The target is the bacillithiol system redox-active protein YtxJ from a Planctomycetota bacterium.

Target sequence: MSSTAITNETALREWISSDEPRWLFKHSNACGISTAAFDAYHEHLQVHPEQPSAHLVIQTHRPLSNLTAEILGRVHQSPQLFLIRGGEVLWTATHWSISAAAMASAWDAHAA

Starting minibinder sequence: NKEFQSAAFSAVEEFFDKEFGNLVDEDEFERALHKIANIEDKEEFLRELMKIFLKFYRKYERLR

This is the structural model for those sequences.
């Protein structure tokens, strides 16, 4: 299962509030750091397709990026990856800290 | 190791988000940060980061 593109507020709120652990990636499509991190994110998901995952593109859906920061209480960074459950951030990473190894470790530590 | 650069980027990104919010053009701003991402010398990196900071601070200050 590939990462779901979130393109509206209802989908974002439902994704964040779910009881099951899940990924949310805030992607900048104009940034090489974000491109490399997004590649690593998908690499992890290819190995772990059972982990629910979603992303939003900051450039096309800035109101959703702003809403994510408001709901989760986390200052905007780009790229930014969250592991969330029930509206709470279990783990987060930005920039070069986003890697397939970091995601695997975070899931094992916080979601498994 | 990119810990220093990441911390510097995070601080600058936080400042612009809080000060200018939706006035920030994410494409131009993040692209500028990316151009200096590979500078390893900390003093050189900070010098180049300050140029980017001042450029966008002046730009967005005129817009608000």

Every structure and every effect on binding described here is a computed prediction, not a measurement.

K2D is predicted to be a large loss for binding. In the starting design, the binder's loop residue K2 rests against target W96, but with aspartate there the binder cannot be placed reliably. A short, negative side chain may be a poor substitute for the long hydrocarbon stretch that lysine offers an aromatic ring.

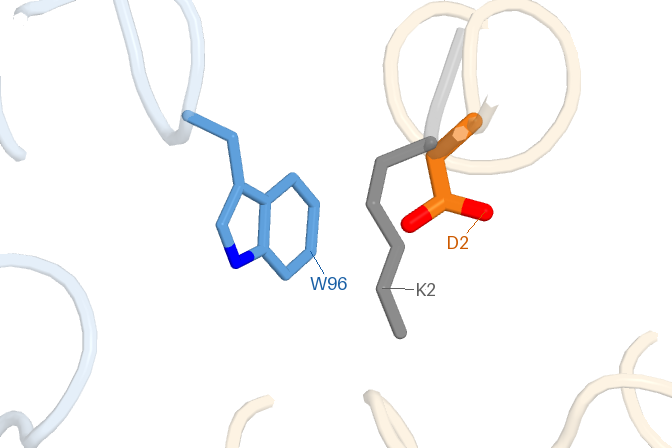
K2D near target W96, with the variant laid onto the earlier design's pose, the old side chain in gray, the new one in orange and the target residue in blue. Throughout, dashed lines are the polar contacts of just the one model drawn; the description keeps to bonds found in a majority of the models.

E30N is probably a neutral change, by the prediction. The binder's E30, in helix 2, lies against target C31 and S78, whereas asparagine only grazes target S28 and S78. Giving up the glutamate's packing and charge seems to cost little, and the starting design stays.

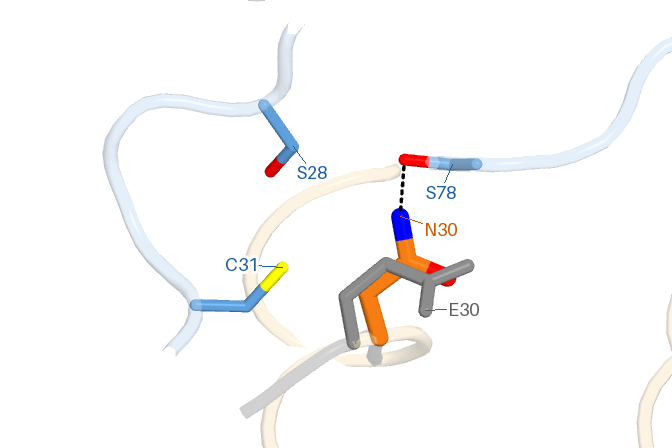
E30N beside target S28, C31 and S78.

With R31M, the binder is expected to bind about as strongly as the best design so far. Methionine settles against target A30, which this helix 2 arginine hardly reaches. Elsewhere, binder D17 meets target H76, while binder E26 loses its salt bridge to target R62. These shifts may offset one another, and the mutation is not kept.

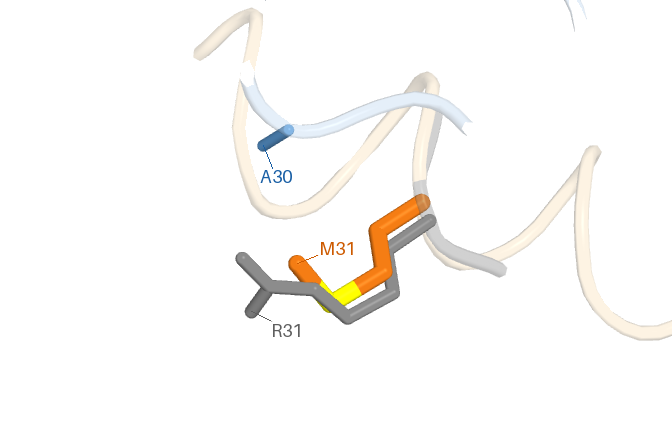
R31M next to target A30.

The short version for E30D: better predicted binding. Where glutamate leans on target C31 and S78, aspartate hydrogen-bonds to target S28, Q59 and S78. The shorter side chain appears to put its carboxylate at a good distance from these polar groups, and since the similarly sized asparagine brings no gain, the carboxylate itself probably matters. Its neighbors adjust too: binder H34 gains a hydrogen bond to the backbone of target G32, while binder E26 and D27 give up some polar contacts. E30D is carried forward.

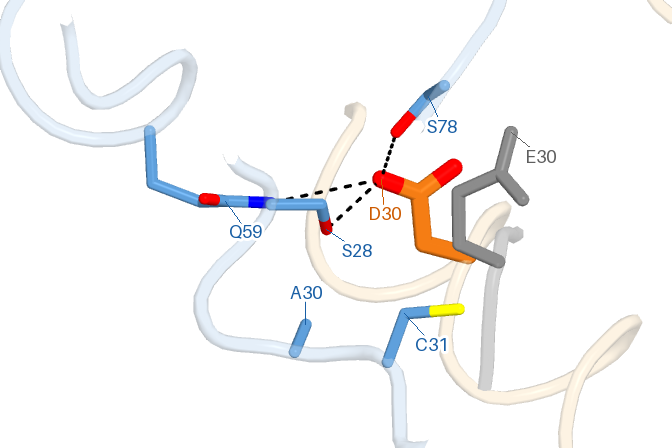
E30D among target S28, A30, C31, Q59 and S78.

S6M is a large loss for binding in the model. The binder's S6, in helix 1, hydrogen-bonds to target H95 and fits against both H95 and W96. The variant has no dependable bound arrangement, so its contacts cannot be read. Methionine lacks the hydroxyl and may be too bulky to sit so close to these rings.

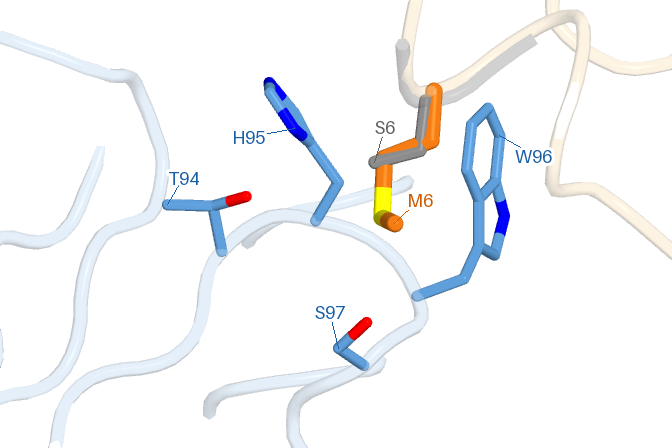
S6M with target T94, H95, W96 and S97.

H34D probably makes a better binder, according to the prediction. Like the histidine, this helix 2 aspartate touches target C31 and hydrogen-bonds to the backbone of target G32, but it also bonds to the backbone of target I33. G32 and I33 begin a helix, where exposed backbone NH groups generally welcome a negative charge, and that could explain the gain. The best design so far now carries E30D/H34D.

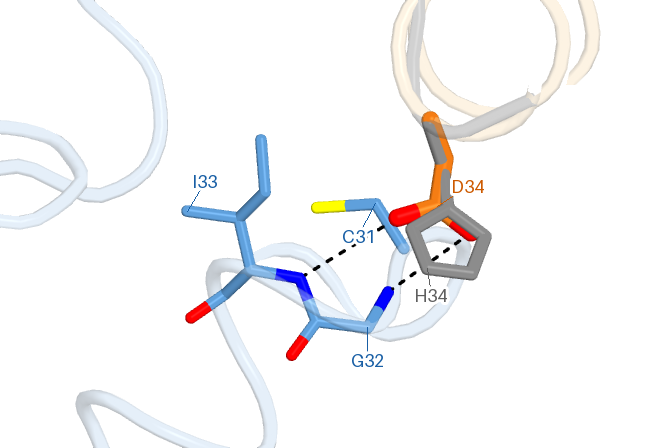
H34D beside target C31, G32 and I33.

The R31K variant is computed to bind about as well as the best design so far. Lysine keeps both the positive charge and the contact that arginine now makes with target A30. Together with the methionine result, this suggests a tolerant position. R31 stays.

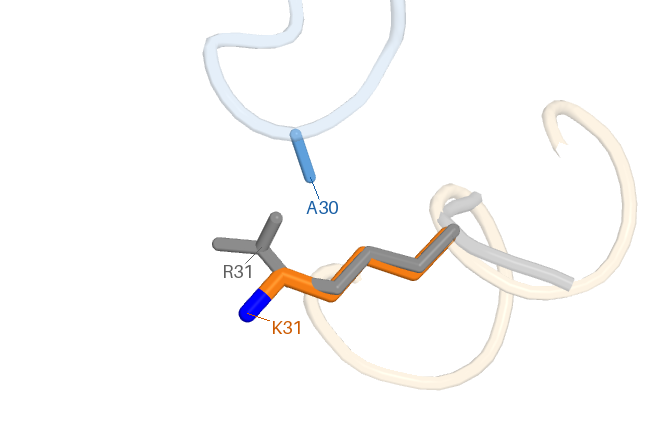
R31K next to target A30.

For E13Q, the forecast in brief is much better binding. The binder's E13, in helix 1, lies against target Q77 and hydrogen-bonds to target H95. Glutamine preserves those contacts, adds packing against target S78 and forms a hydrogen bond to its backbone. An amide has the same reach as the carboxylate but can donate hydrogen bonds as well as accept them, which plausibly suits this loop. E13Q joins E30D/H34D.

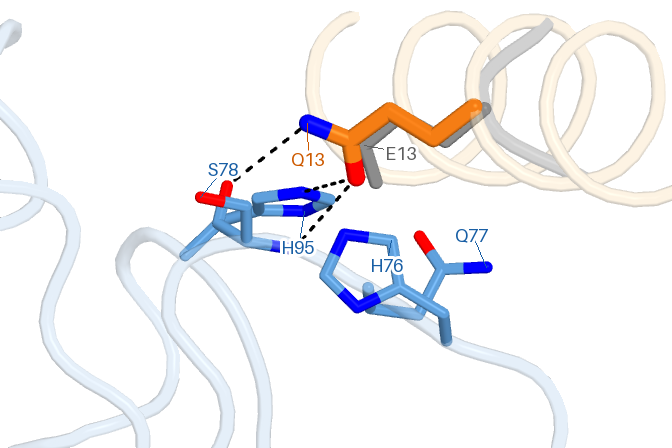
E13Q among target H76, Q77, S78 and H95.

D34E is modelled as a large loss for binding. Glutamate still bonds to the backbone of target G32, but loses the bond to I33 and the packing against C31. Binder D30 also loses its hydrogen bond to target Q59, although other contacts form nearby. The charge is unchanged, so the extra length probably spoils the fit at the start of the target helix.

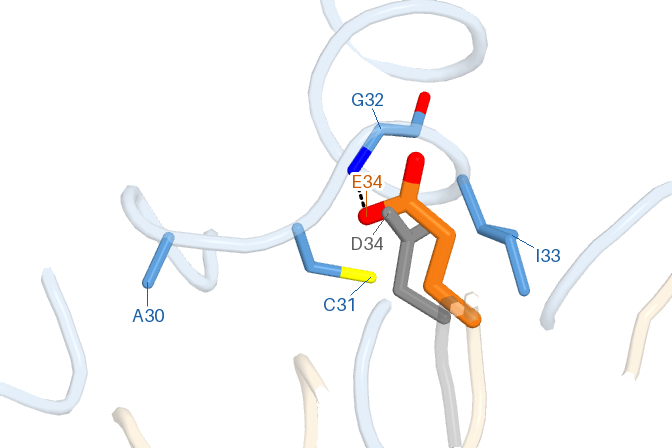
D34E with target A30, C31, G32 and I33.

G21E comes out of the calculation as a probably neutral change. This loop glycine of the binder only brushes target R62, and in the variant the position hydrogen-bonds to R62 through its own backbone. The new carboxylate forms no salt bridge, which may be why it adds little. G21 is retained.

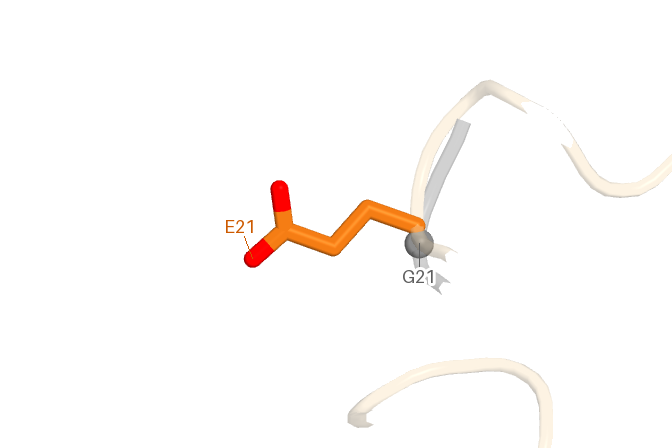
G21E, with no target residue close enough to be drawn.

With Q13T, predicted binding is far weaker than for the best design so far. Threonine still touches target Q77 but loses the contacts with target S78 and H95. Other contacts go too, including binder D17 with target H76 and binder N22 with target N66. Polarity alone seems insufficient at position 13, where threonine is probably too short to bridge the target's loops.

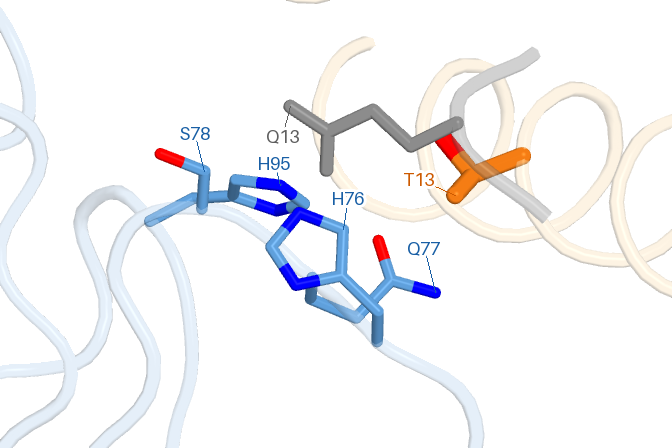
Q13T among target H76, Q77, S78 and H95.

The short version for D25W: much worse binding is expected. Neither residue makes a lasting contact with the target from this binder loop position. Nearby, however, binder E26 loses its packing against target I58 and its hydrogen bond to H76, and binder D30 loses its bond to target S78, even as binder D27 gains contacts. The effect looks indirect, perhaps because the bulky ring disturbs the way the loop leads into helix 2.

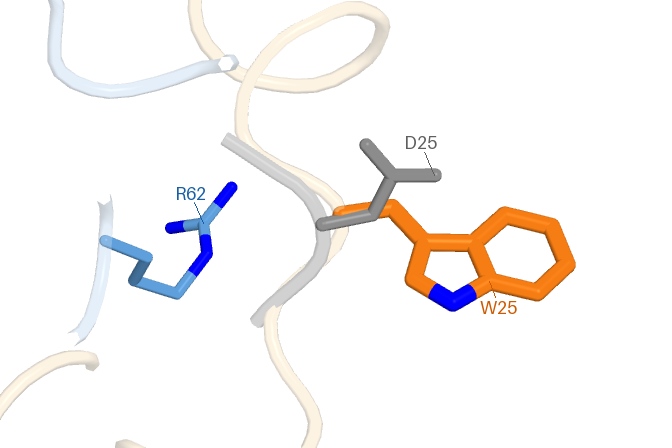
D25W with target R62.

V24I is a predicted loss for binding. Valine and isoleucine both hydrogen-bond to target R62 through the backbone of the binder loop. The contacts do not explain the result, and V24 stays.

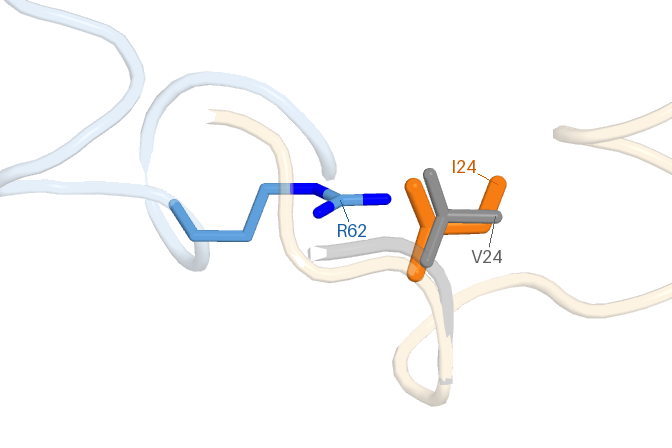
V24I near target R62.

N22D is probably neutral, judging by the model. Asparagine and aspartate are similar in shape, and each hydrogen-bonds from the binder loop to target N66. The added charge brings no apparent benefit, so the mutation is left out.

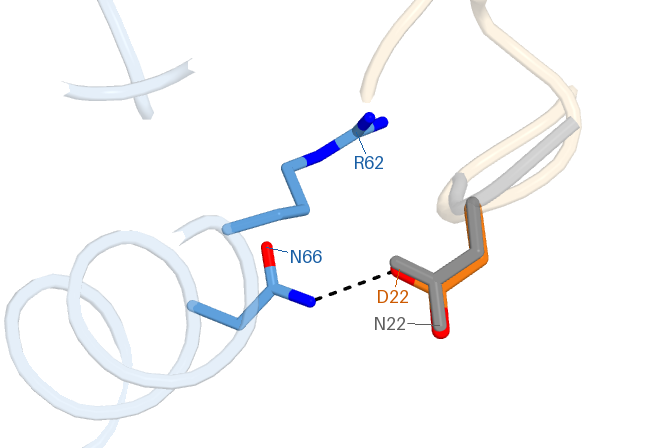
N22D beside target R62 and N66.

The Q5A variant is expected to bind more weakly than the best design so far. The binder's Q5, in helix 1, lies along target W96, and alanine still touches that residue. A methyl group presumably covers less of the broad ring, so a contact can survive while contributing less.

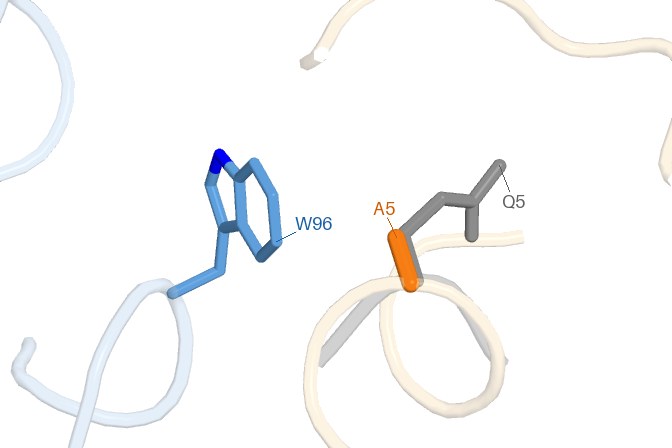
Q5A next to target W96.

In short, F9S is predicted to make binding much worse. The binder's F9 reaches from helix 1 to nestle against target I33 and W96, and with serine the model finds no trustworthy placement for the binder. The likely cause is that a small polar side chain cannot replace a phenyl ring against this hydrophobic surface.

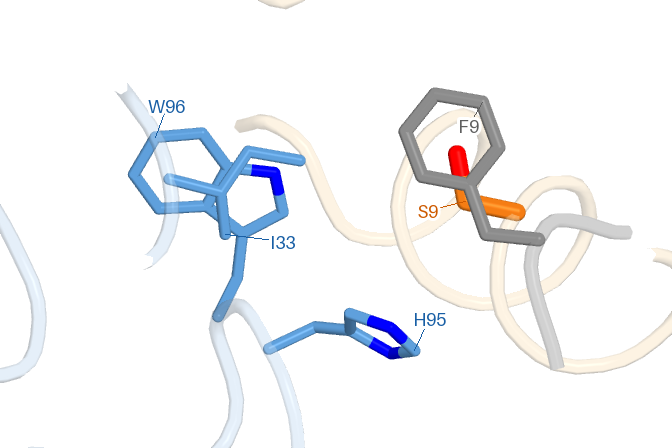
F9S with target I33, H95 and W96.

D30E, a return to the starting residue, is a large computed loss for binding. The aspartate's hydrogen bonds to target S28, Q59 and S78 give way to glancing contacts with target S28, A30, C31 and S78. This supports the idea that the site needs the shorter acid. The loss is larger than the earlier gain from E30D, a reminder that a mutation's effect can depend on its background, which now includes E13Q/H34D.

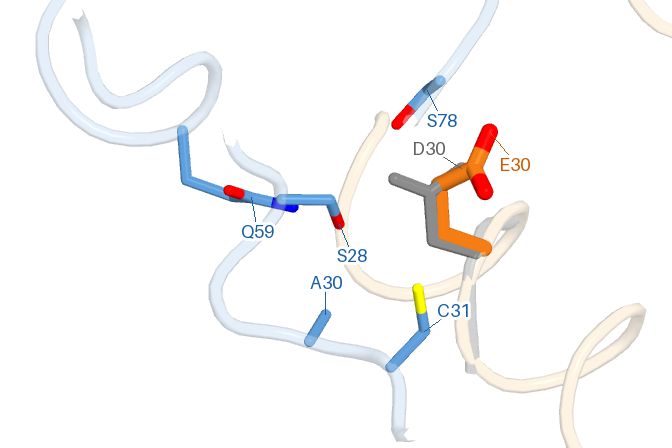
D30E among target S28, A30, C31, Q59 and S78.

With K2M, modelled binding is about as strong as for the best design so far. Methionine rests against target W96 just as lysine does. Set beside K2D, this suggests that binder position 2 can do without a positive charge, provided a long, largely nonpolar side chain remains. K2 is kept.

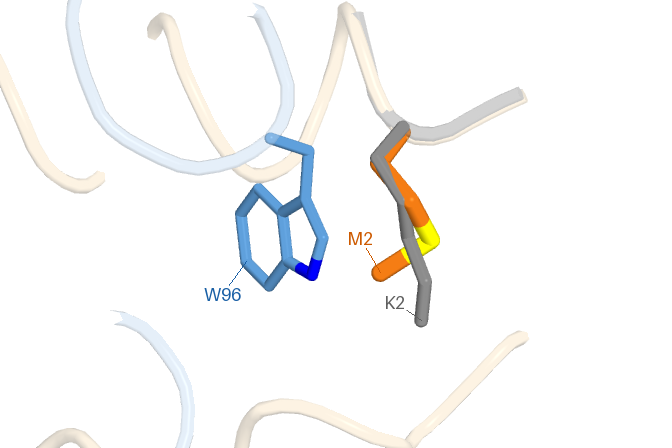
K2M next to target W96.

The best design overall carries E13Q/E30D/H34D. It is predicted to bind far better than the starting design, and its interface is modelled with confidence.

Final sequence: NKEFQSAAFSAVQEFFDKEFGNLVDEDEFDRALDKIANIEDKEEFLRELMKIFLKFYRKYERLR

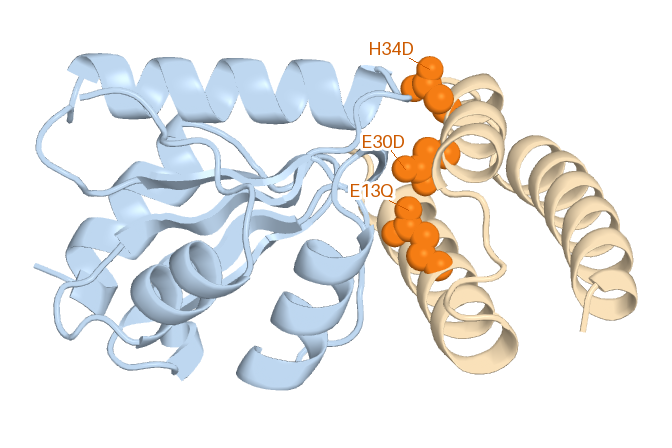
The whole final complex, with the target in pale blue, the binder in pale orange and the side chains of E13Q/E30D/H34D as orange spheres.

The predictions favor a binder that covers target W96 and matches the nearby polar groups with side chains of suitable length. Around W96, that means a large hydrophobic residue at binder position 9 (phenylalanine, which also meets target I33), a small hydrogen-bonding serine at position 6, glutamine over alanine at position 5, and lysine or methionine at position 2. At position 13 they favor glutamine, whose amide links target H95 and the backbone of S78.

On helix 2, they favor short acids: binder D30 for target S28, Q59 and S78, and binder D34 for the backbone of target G32 and I33. Binder positions 21, 22 and 31 tolerate the substitutions tried, without gain.

The predictions argue against lengthening either of those aspartates, shrinking binder residues 5, 9 or 13, adding bulk at position 6, or placing aspartate at position 2. They also favor keeping the binder's V24 and D25, where the larger side chains tried weaken computed binding even though neither position's own contacts change.